# Substitutions in a nanobody against a Dehalococcoidia aryl sulfotransferase

The target was an aryl sulfotransferase from a Dehalococcoidia bacterium.

Target sequence: MGDSMGRSIHHPVGLIHNSPSSTFNGYTLFSTNGGNHATMIDNLGRVVHRWNYDGGIVYAYLLPNGNLLARTKPPGDVEIVKDLGGSSASLIEMDWDSEIVWEYKDPMLHHDYARLPNGNTSALLFKELDEEISQQVKGGHPKEDDPKRILGDVIREITEDGETVNEWEIYKELDFEEDVICPLEHRREWTHANCLNLMPNGDFLISFRNISTVGIISRETGEFLWKWGPGNVFHQHHPTVWKMGTY

Starting nanobody, numbered sequentially along the chain: AVQLQASGGGFVQPGGSLRLSCAASGFTFSIAGYGWFRQAPGKEREFVSAILWSSGKTYYADSVKGRFTISRDNSKNTVYLQMNSLRAEDTATYYCAAAEAFTRRQFEPRLYNYWGQGTQVTVSS

Structure prediction before any mutation:
């Protein structure tokens, strides 16, 4: 008997096989930048299901309950995040029929998010830093029109009812001498977090493009438990932490 | 900061119609949805209708379904409530509200972060 709950194999992740020992099935979920669809295909490339949302489905993954958790197209006409990679107007949860069951809007949302077992969602947001802090941030490729206030990153935890229950102000845990913007990056963002995963114990595993760093942040204290990047061993463009959450 | 300005209330005979307007201003980029609530004297504020801003999907209380229509004008950041076939029990102060998150429990007033001032609707002979 094949596994009726099939799992995606697009990168070597969680393919579940529960059949009479000889059958293996998997599904792949994908979306495209600027597109309004998320598409699930089987191992034969046949479309099993599609979700549609006119506000865009830019990045998405499947929750254990069968719903889709996605981020949408960038907010229009919000200057502070204009042309920033990964910018999104909202996070949405959709059921199998593409009905929105949950949405959270904030123009500072970007890149990644993780649904917690308790039903809350942790998400990355940009934060405009004070000019005093921004002046102390080192590195990057200077330009004449560099902003006086650069962006940092925060993690925000949001309840099912849309209430903010905590924020982790990552930029407050950085070191101006060690956490230097890569010389090939513009001085618009200090860190440019691009991946957020939950460790089994709930701590955050996170990657930062602009400081070429991977870190583990304590969910309880907000401090880095572990951090590894260019201040230690090497300069790296586009560091990536594989997504480890449920699909 | 989001400010909501409700208007369009008045007196109307049973079976008549009114159209309420709610203009939103300020930092509306964080608003996922809008709702209309009403409160009669001595009663709790009750849900009337809601609209999810991004998709235009609408929701109605059973008591108004088929008679009231919520709609939006994106260019004006304005939400409307068209009220047809009005009855005496529709008499109330009507409030518009805005929420930063949308959920299936959008009928609960506590989920709305911003509220307009009310506009009175009176249905009587």

Nothing here was measured; every structure and every effect on binding was predicted.

## 1. Arg110 to Lys

The first mutant changed Arg110 to Lys in CDR3 of the starting binder, which served as the initial reference. The arginine had formed a salt bridge with Asp161, in a target loop. In the prediction, the substitution appeared to impair binding.

The mutant could not be placed reliably on the target. Since lysine kept the positive charge, the salt bridge may have depended on arginine's longer reach or its broad, hydrogen-bonding guanidinium group. Arg110 was retained.

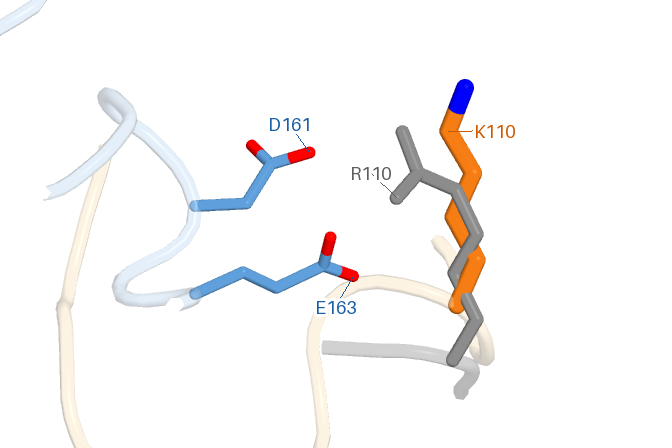
Binder Arg110 to Lys beside target Asp161 and Glu163, with the old side chain gray, the new one orange and target residues blue. Throughout, dashed lines are the polar contacts of just the one model drawn; the description keeps to bonds found in a majority of the models.

## 2. Ala101 to Tyr

Binder Ala101, in CDR3, lay against Gly162 in the same target loop. With Ala101 to Tyr, the mutant ranked below the reference in predicted binding.

No dependable binding arrangement emerged. A large aromatic ring probably needed more room than was available where a methyl group had sat. The substitution was dropped.

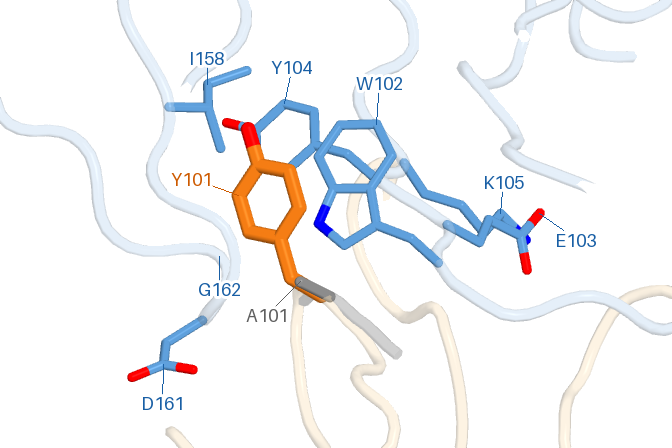
Binder Ala101 to Tyr, laid onto the earlier design's pose, with target Trp102 through Lys105, Ile158, Asp161 and Gly162.

## 3. Arg110 to Tyr

This mutant changed binder Arg110 to Tyr, again replacing a salt-bridge partner of target Asp161. Once tyrosine was in the sequence, the expected affinity was lower.

The complex was too uncertain to inspect. Tyrosine could in principle donate a hydrogen bond, but it brought no positive charge to the aspartate. Together with the lysine result, this suggested a need for both arginine's charge and its shape. The reference stood.

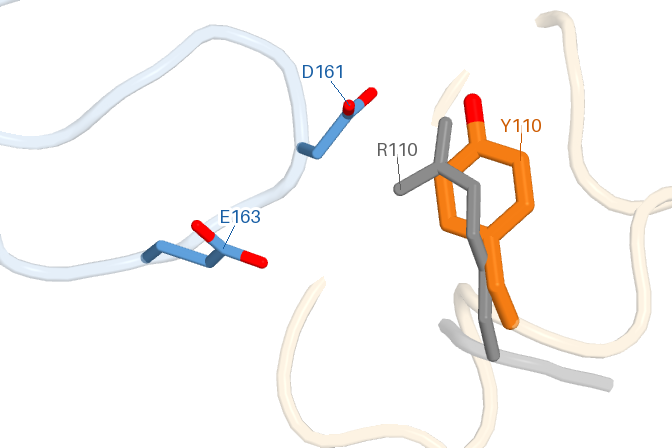
Binder Arg110 to Tyr with target Asp161 and Glu163.

## 4. Phe29 to Ser and Thr103 to Ser

Phe29 to Ser in CDR1 was paired with Thr103 to Ser in CDR3. Binder Phe29 had rested on target loop residues Val78 and Pro107, while Thr103 had only grazed target Val101, Trp102, Glu160 and Asp161. After both substitutions, the computed affinity was about the same.

Ser29 still met Pro107 but lost Val78, and Ser103 kept the faint contacts apart from Asp161. Neither the ring nor the threonine methyl seemed essential here, although opposing effects could have cancelled. Neither substitution was carried forward.

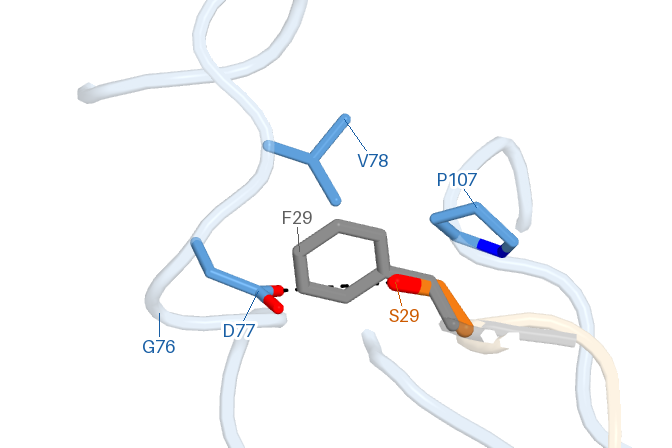
Binder Phe29 to Ser with target Gly76, Asp77, Val78 and Pro107.

## 5. Phe29 to Ser and Phe107 to Leu

Phe29 to Ser was next combined with Phe107 to Leu in CDR3. Binder Phe29 had touched target Val78 and Pro107, whereas binder Phe107 had no consistent contact with the target. The pair lowered the predicted affinity.

The mutant's position on the target was unresolved. Ser29 had been tolerated in the previous pairing, so suspicion fell on Leu107, though it was not tested alone. Phe107 may have supported the shape of CDR3 from within the nanobody. Both phenylalanines stayed.

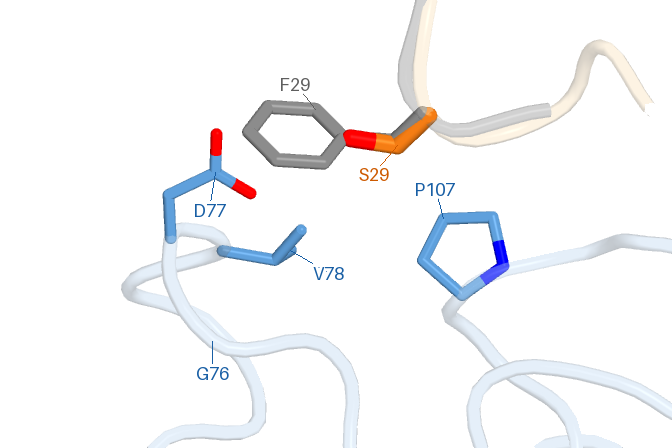
Binder Phe29 to Ser near target Gly76, Asp77, Val78 and Pro107.

## 6. Phe102 to Trp

Phe102 to Trp enlarged a binder CDR3 residue whose backbone was hydrogen-bonded to the backbone of Glu103, in a target strand. The substitution appeared to improve modelled binding.

Binder Trp102 made the same backbone bond, so the contacts did not explain the gain. The larger indole may have covered more surface or steadied the loop. This mutant became the reference.

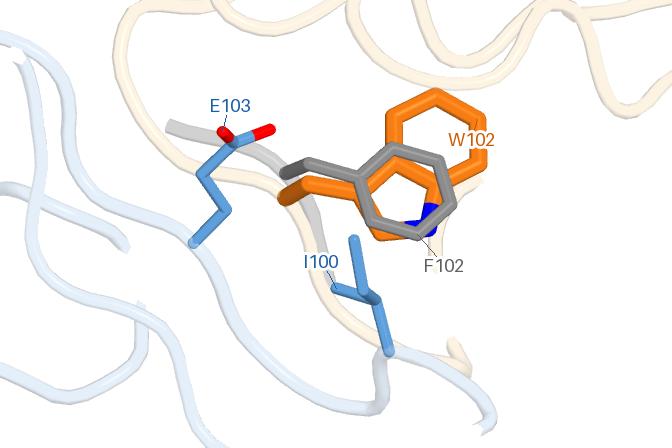
Binder Phe102 to Trp with target Ile100 and Glu103.

## 7. Arg105 to Asn and Arg110 to His

In the reference, binder Arg105 formed salt bridges with target Glu160 and Asp161, and Arg110 also paired with Asp161. With Arg105 to Asn and Arg110 to His in CDR3, the binder was predicted to rank below the reference.

Asn105 made no lasting contact and His110 only brushed Asp161. A new backbone hydrogen bond between binder Arg104 and target Val101 evidently did not compensate. Loss of positive charge facing the acidic loop was the likely cause, though the cost could not be divided between the substitutions. Both arginines were kept.

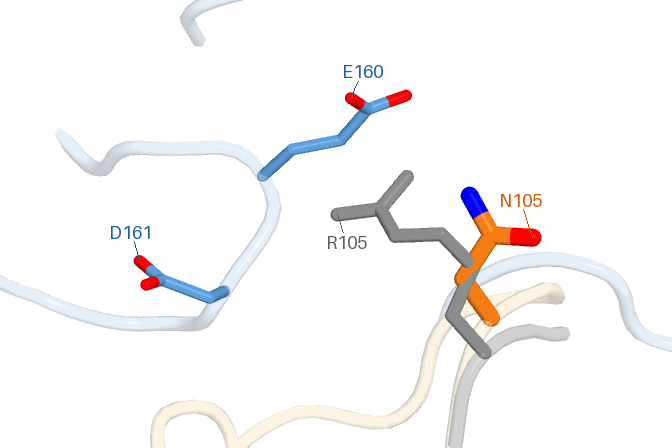
Binder Arg105 to Asn with target Glu160 and Asp161.

## 8. Ile31 to Arg and Arg104 to Leu

This mutant carried Ile31 to Arg in CDR1 and Arg104 to Leu in CDR3. The backbone of binder Ile31 had hydrogen-bonded to target Lys105, while Arg104 had formed a salt bridge with target Asp95 and leaned on target Val101. Once both were in the sequence, the predicted affinity was far lower.

No trustworthy complex was obtained. Leu104 could not preserve the salt bridge, and Arg31 may have brought a like charge close to Lys105. Either or both could have been responsible, and the pair was discarded.

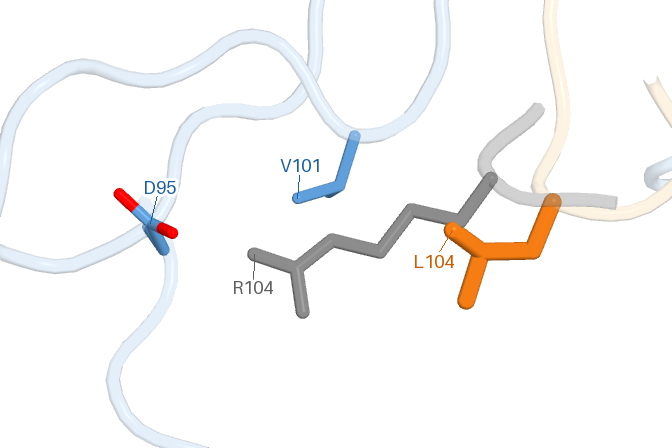
Binder Arg104 to Leu, laid onto the earlier design's pose, with target Asp95 and Val101.

## 9. Ala32 to Lys

Binder Ala32, in CDR1, sat against target strand residues Glu103 and Lys105. After Ala32 to Lys, the computed affinity was much lower.

The prediction gave no clear placement for the mutant. Although Glu103 offered a possible charge partner, a long lysine probably did not fit this close approach, and target Lys105 may have repelled it. Ala32 remained.

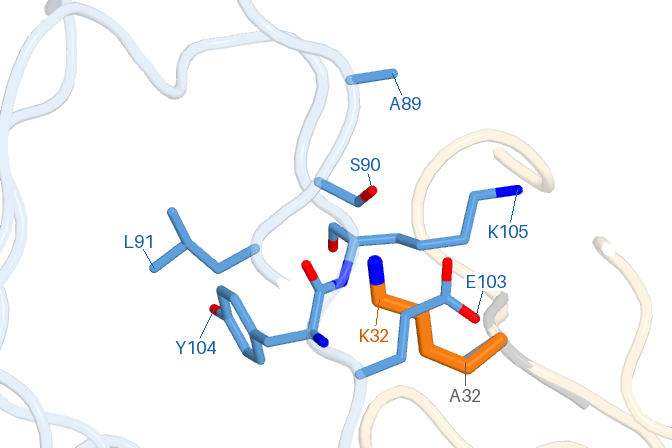
Binder Ala32 to Lys, laid onto the earlier design's pose, with target Ala89 through Leu91 and Glu103 through Lys105.

## 10. Ala101 to Val

In the current reference, binder Ala101 made only glancing contact with target Glu103, Tyr104, Asp161 and Gly162. Changing Ala101 to Val raised the predicted affinity greatly.

Binder Val101 packed against target Trp102, Asp161 and Gly162, and binder Phe29 gained contact with target Asp77. Read alongside the tyrosine mutant, this suggested a small space that alanine underfilled and an aromatic ring overfilled. The mutant became the reference, carrying both Val101 and Trp102.

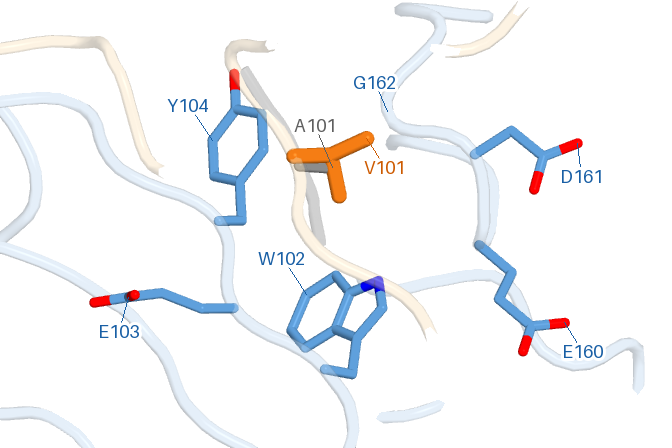
Binder Ala101 to Val with target Trp102 through Tyr104 and Glu160 through Gly162.

## 11. Leu52 to Val

Leu52 to Val shortened a binder CDR2 side chain that had rested against target Ile100. In the model, the substitution appeared to impair binding severely.

Val52 scarcely reached target Ile100 and Glu103. Binder Phe29 traded target Asp77 and Val78 for Pro75 and Ala89, and its backbone gained a hydrogen bond to target Lys105. Binder Glu100 lost its backbone bond to that lysine. Leucine's reach may therefore have helped seat the whole interface, and Leu52 was retained.

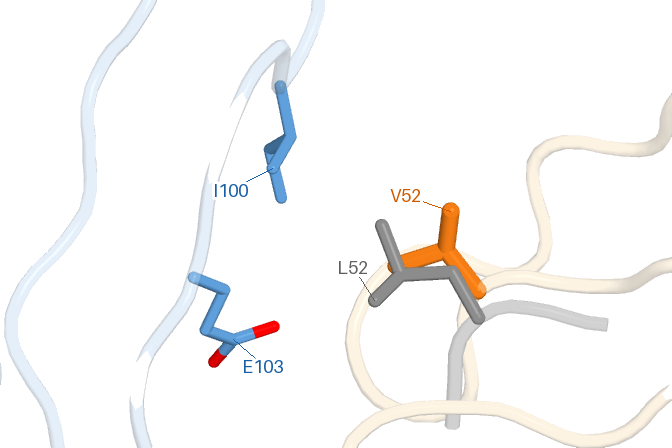
Binder Leu52 to Val with target Ile100 and Glu103.

## 12. Glu100 to Val

Binder Glu100, in CDR3, shared a backbone-to-backbone hydrogen bond with target Lys105. With Glu100 to Val, the mutant ranked far below the reference in predicted binding.

Its contacts could not be assigned with confidence. Although the original bond involved only main-chain atoms, valine's branching next to the backbone may have disturbed the local fit, or the site may have preferred a polar group. The reference was unchanged.

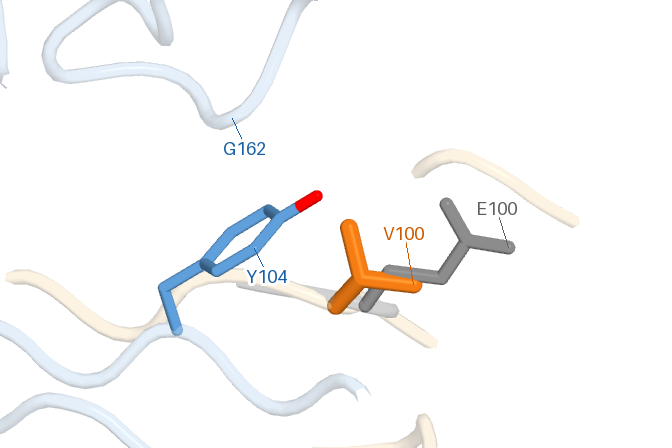
Binder Glu100 to Val with target Tyr104 and Gly162.

## 13. Phe29 to Ser and Glu100 to Val

Phe29 to Ser and Glu100 to Val were tested together. Binder Phe29 had lain against target Asp77 and Val78, and Glu100 had made the backbone bond with target Lys105. Once both were in place, the expected affinity was far lower.

Again the binding geometry was uncertain. Val100 alone had caused a large predicted loss and could account for this one. Ser29 did not rescue it, and neither was kept.

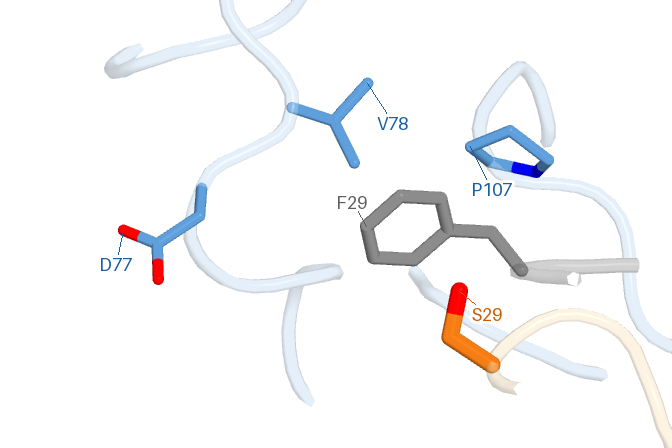
Binder Phe29 to Ser with target Asp77, Val78 and Pro107.

## 14. Leu52 to Asn

Leu52 to Asn put a polar amide where the binder's leucine had contacted target Ile100. After the substitution, the modelled affinity was lower.

Asn52 hydrogen-bonded to target Glu103, and the backbone of binder Ile31 gained a hydrogen bond to target Lys105. These apparently did not repay the lost hydrophobic packing, perhaps because polar groups must give up water to pair. As with valine, a poorer prediction accompanied the loss of close contact with Ile100. Leu52 stayed.

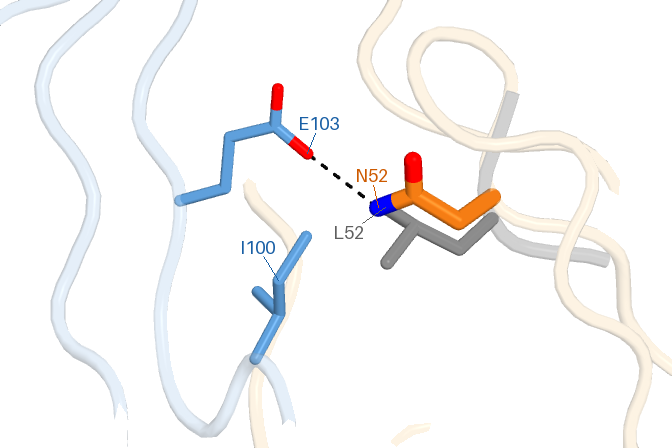
Binder Leu52 to Asn with target Ile100 and Glu103.

## 15. Thr28 to Ile and Glu100 to Asn

Thr28 to Ile in CDR1 was combined with Glu100 to Asn in CDR3. Binder Thr28 had no persistent target contact, while Glu100 had paired with the backbone of target Lys105. Together, the substitutions raised the predicted affinity.

Ile28 likewise found no regular partner, and Asn100 kept the backbone bond. Binder Lys57 exchanged its salt bridge with target Glu99 for a hydrogen bond to the backbone of target Ile100. Unlike valine, asparagine removed a negative charge near an acidic surface while remaining polar and unbranched at the beta carbon. That may have helped, but neither substitution was isolated. Both were carried forward.

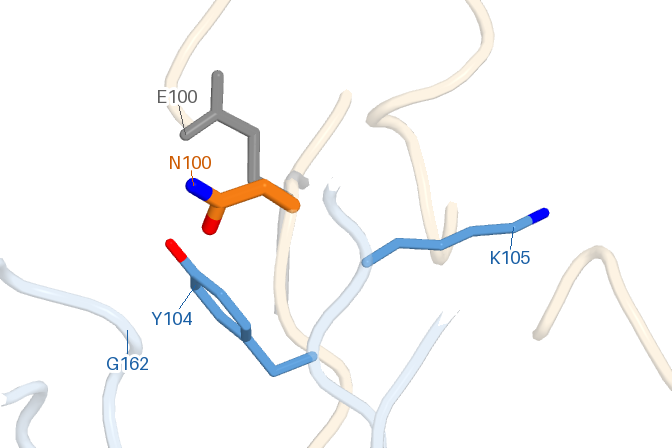
Binder Glu100 to Asn with target Tyr104, Lys105 and Gly162.

## Final design and target preferences

The best design overall carried Thr28 to Ile, Glu100 to Asn, Ala101 to Val and Phe102 to Trp. It ranked far above the start in predicted binding, and its interface was modelled with confidence.

Final sequence: AVQLQASGGGFVQPGGSLRLSCAASGFIFSIAGYGWFRQAPGKEREFVSAILWSSGKTYYADSVKGRFTISRDNSKNTVYLQMNSLRAEDTATYYCAAANVWTRRQFEPRLYNYWGQGTQVTVSS

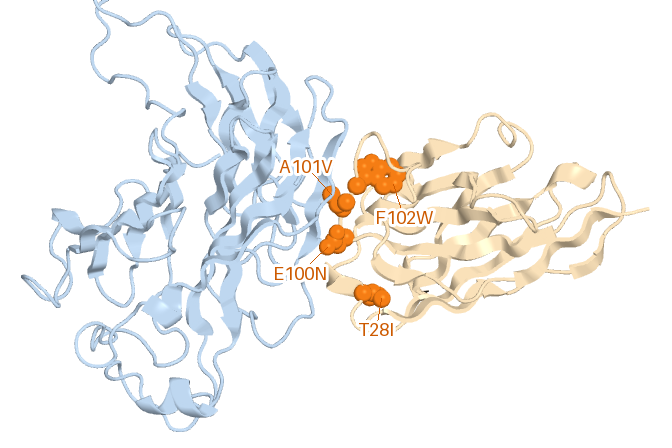
The whole final complex, with the target pale blue, the binder pale orange and side chains that differ from the start as orange spheres.

The predictions favored a CDR3 that paired its backbone, at binder positions 100 and 102, with target strand residues Lys105 and Glu103. Binder position 100 suited polar Glu or Asn, the latter tested only with Ile28, and did poorly with Val. Position 101 did best with compact, hydrophobic Val, and position 102 preferred Trp to Phe.

Around that core, the predictions favored binder Arg105 and Arg110 facing target Asp161, Leu52 reaching target Ile100, and a small Ala32 against the strand. Binder Phe27 and Phe29 covered target Pro107, although Phe29 seemed replaceable in one pairing. Ile31, Arg104 and Phe107 of the binder looked safer left alone, on the evidence of paired substitutions only. The changes to avoid, by these predictions, were bulky residues at binder positions 32 and 101, a shorter or polar residue at 52, and replacement of Arg110, even by Lys.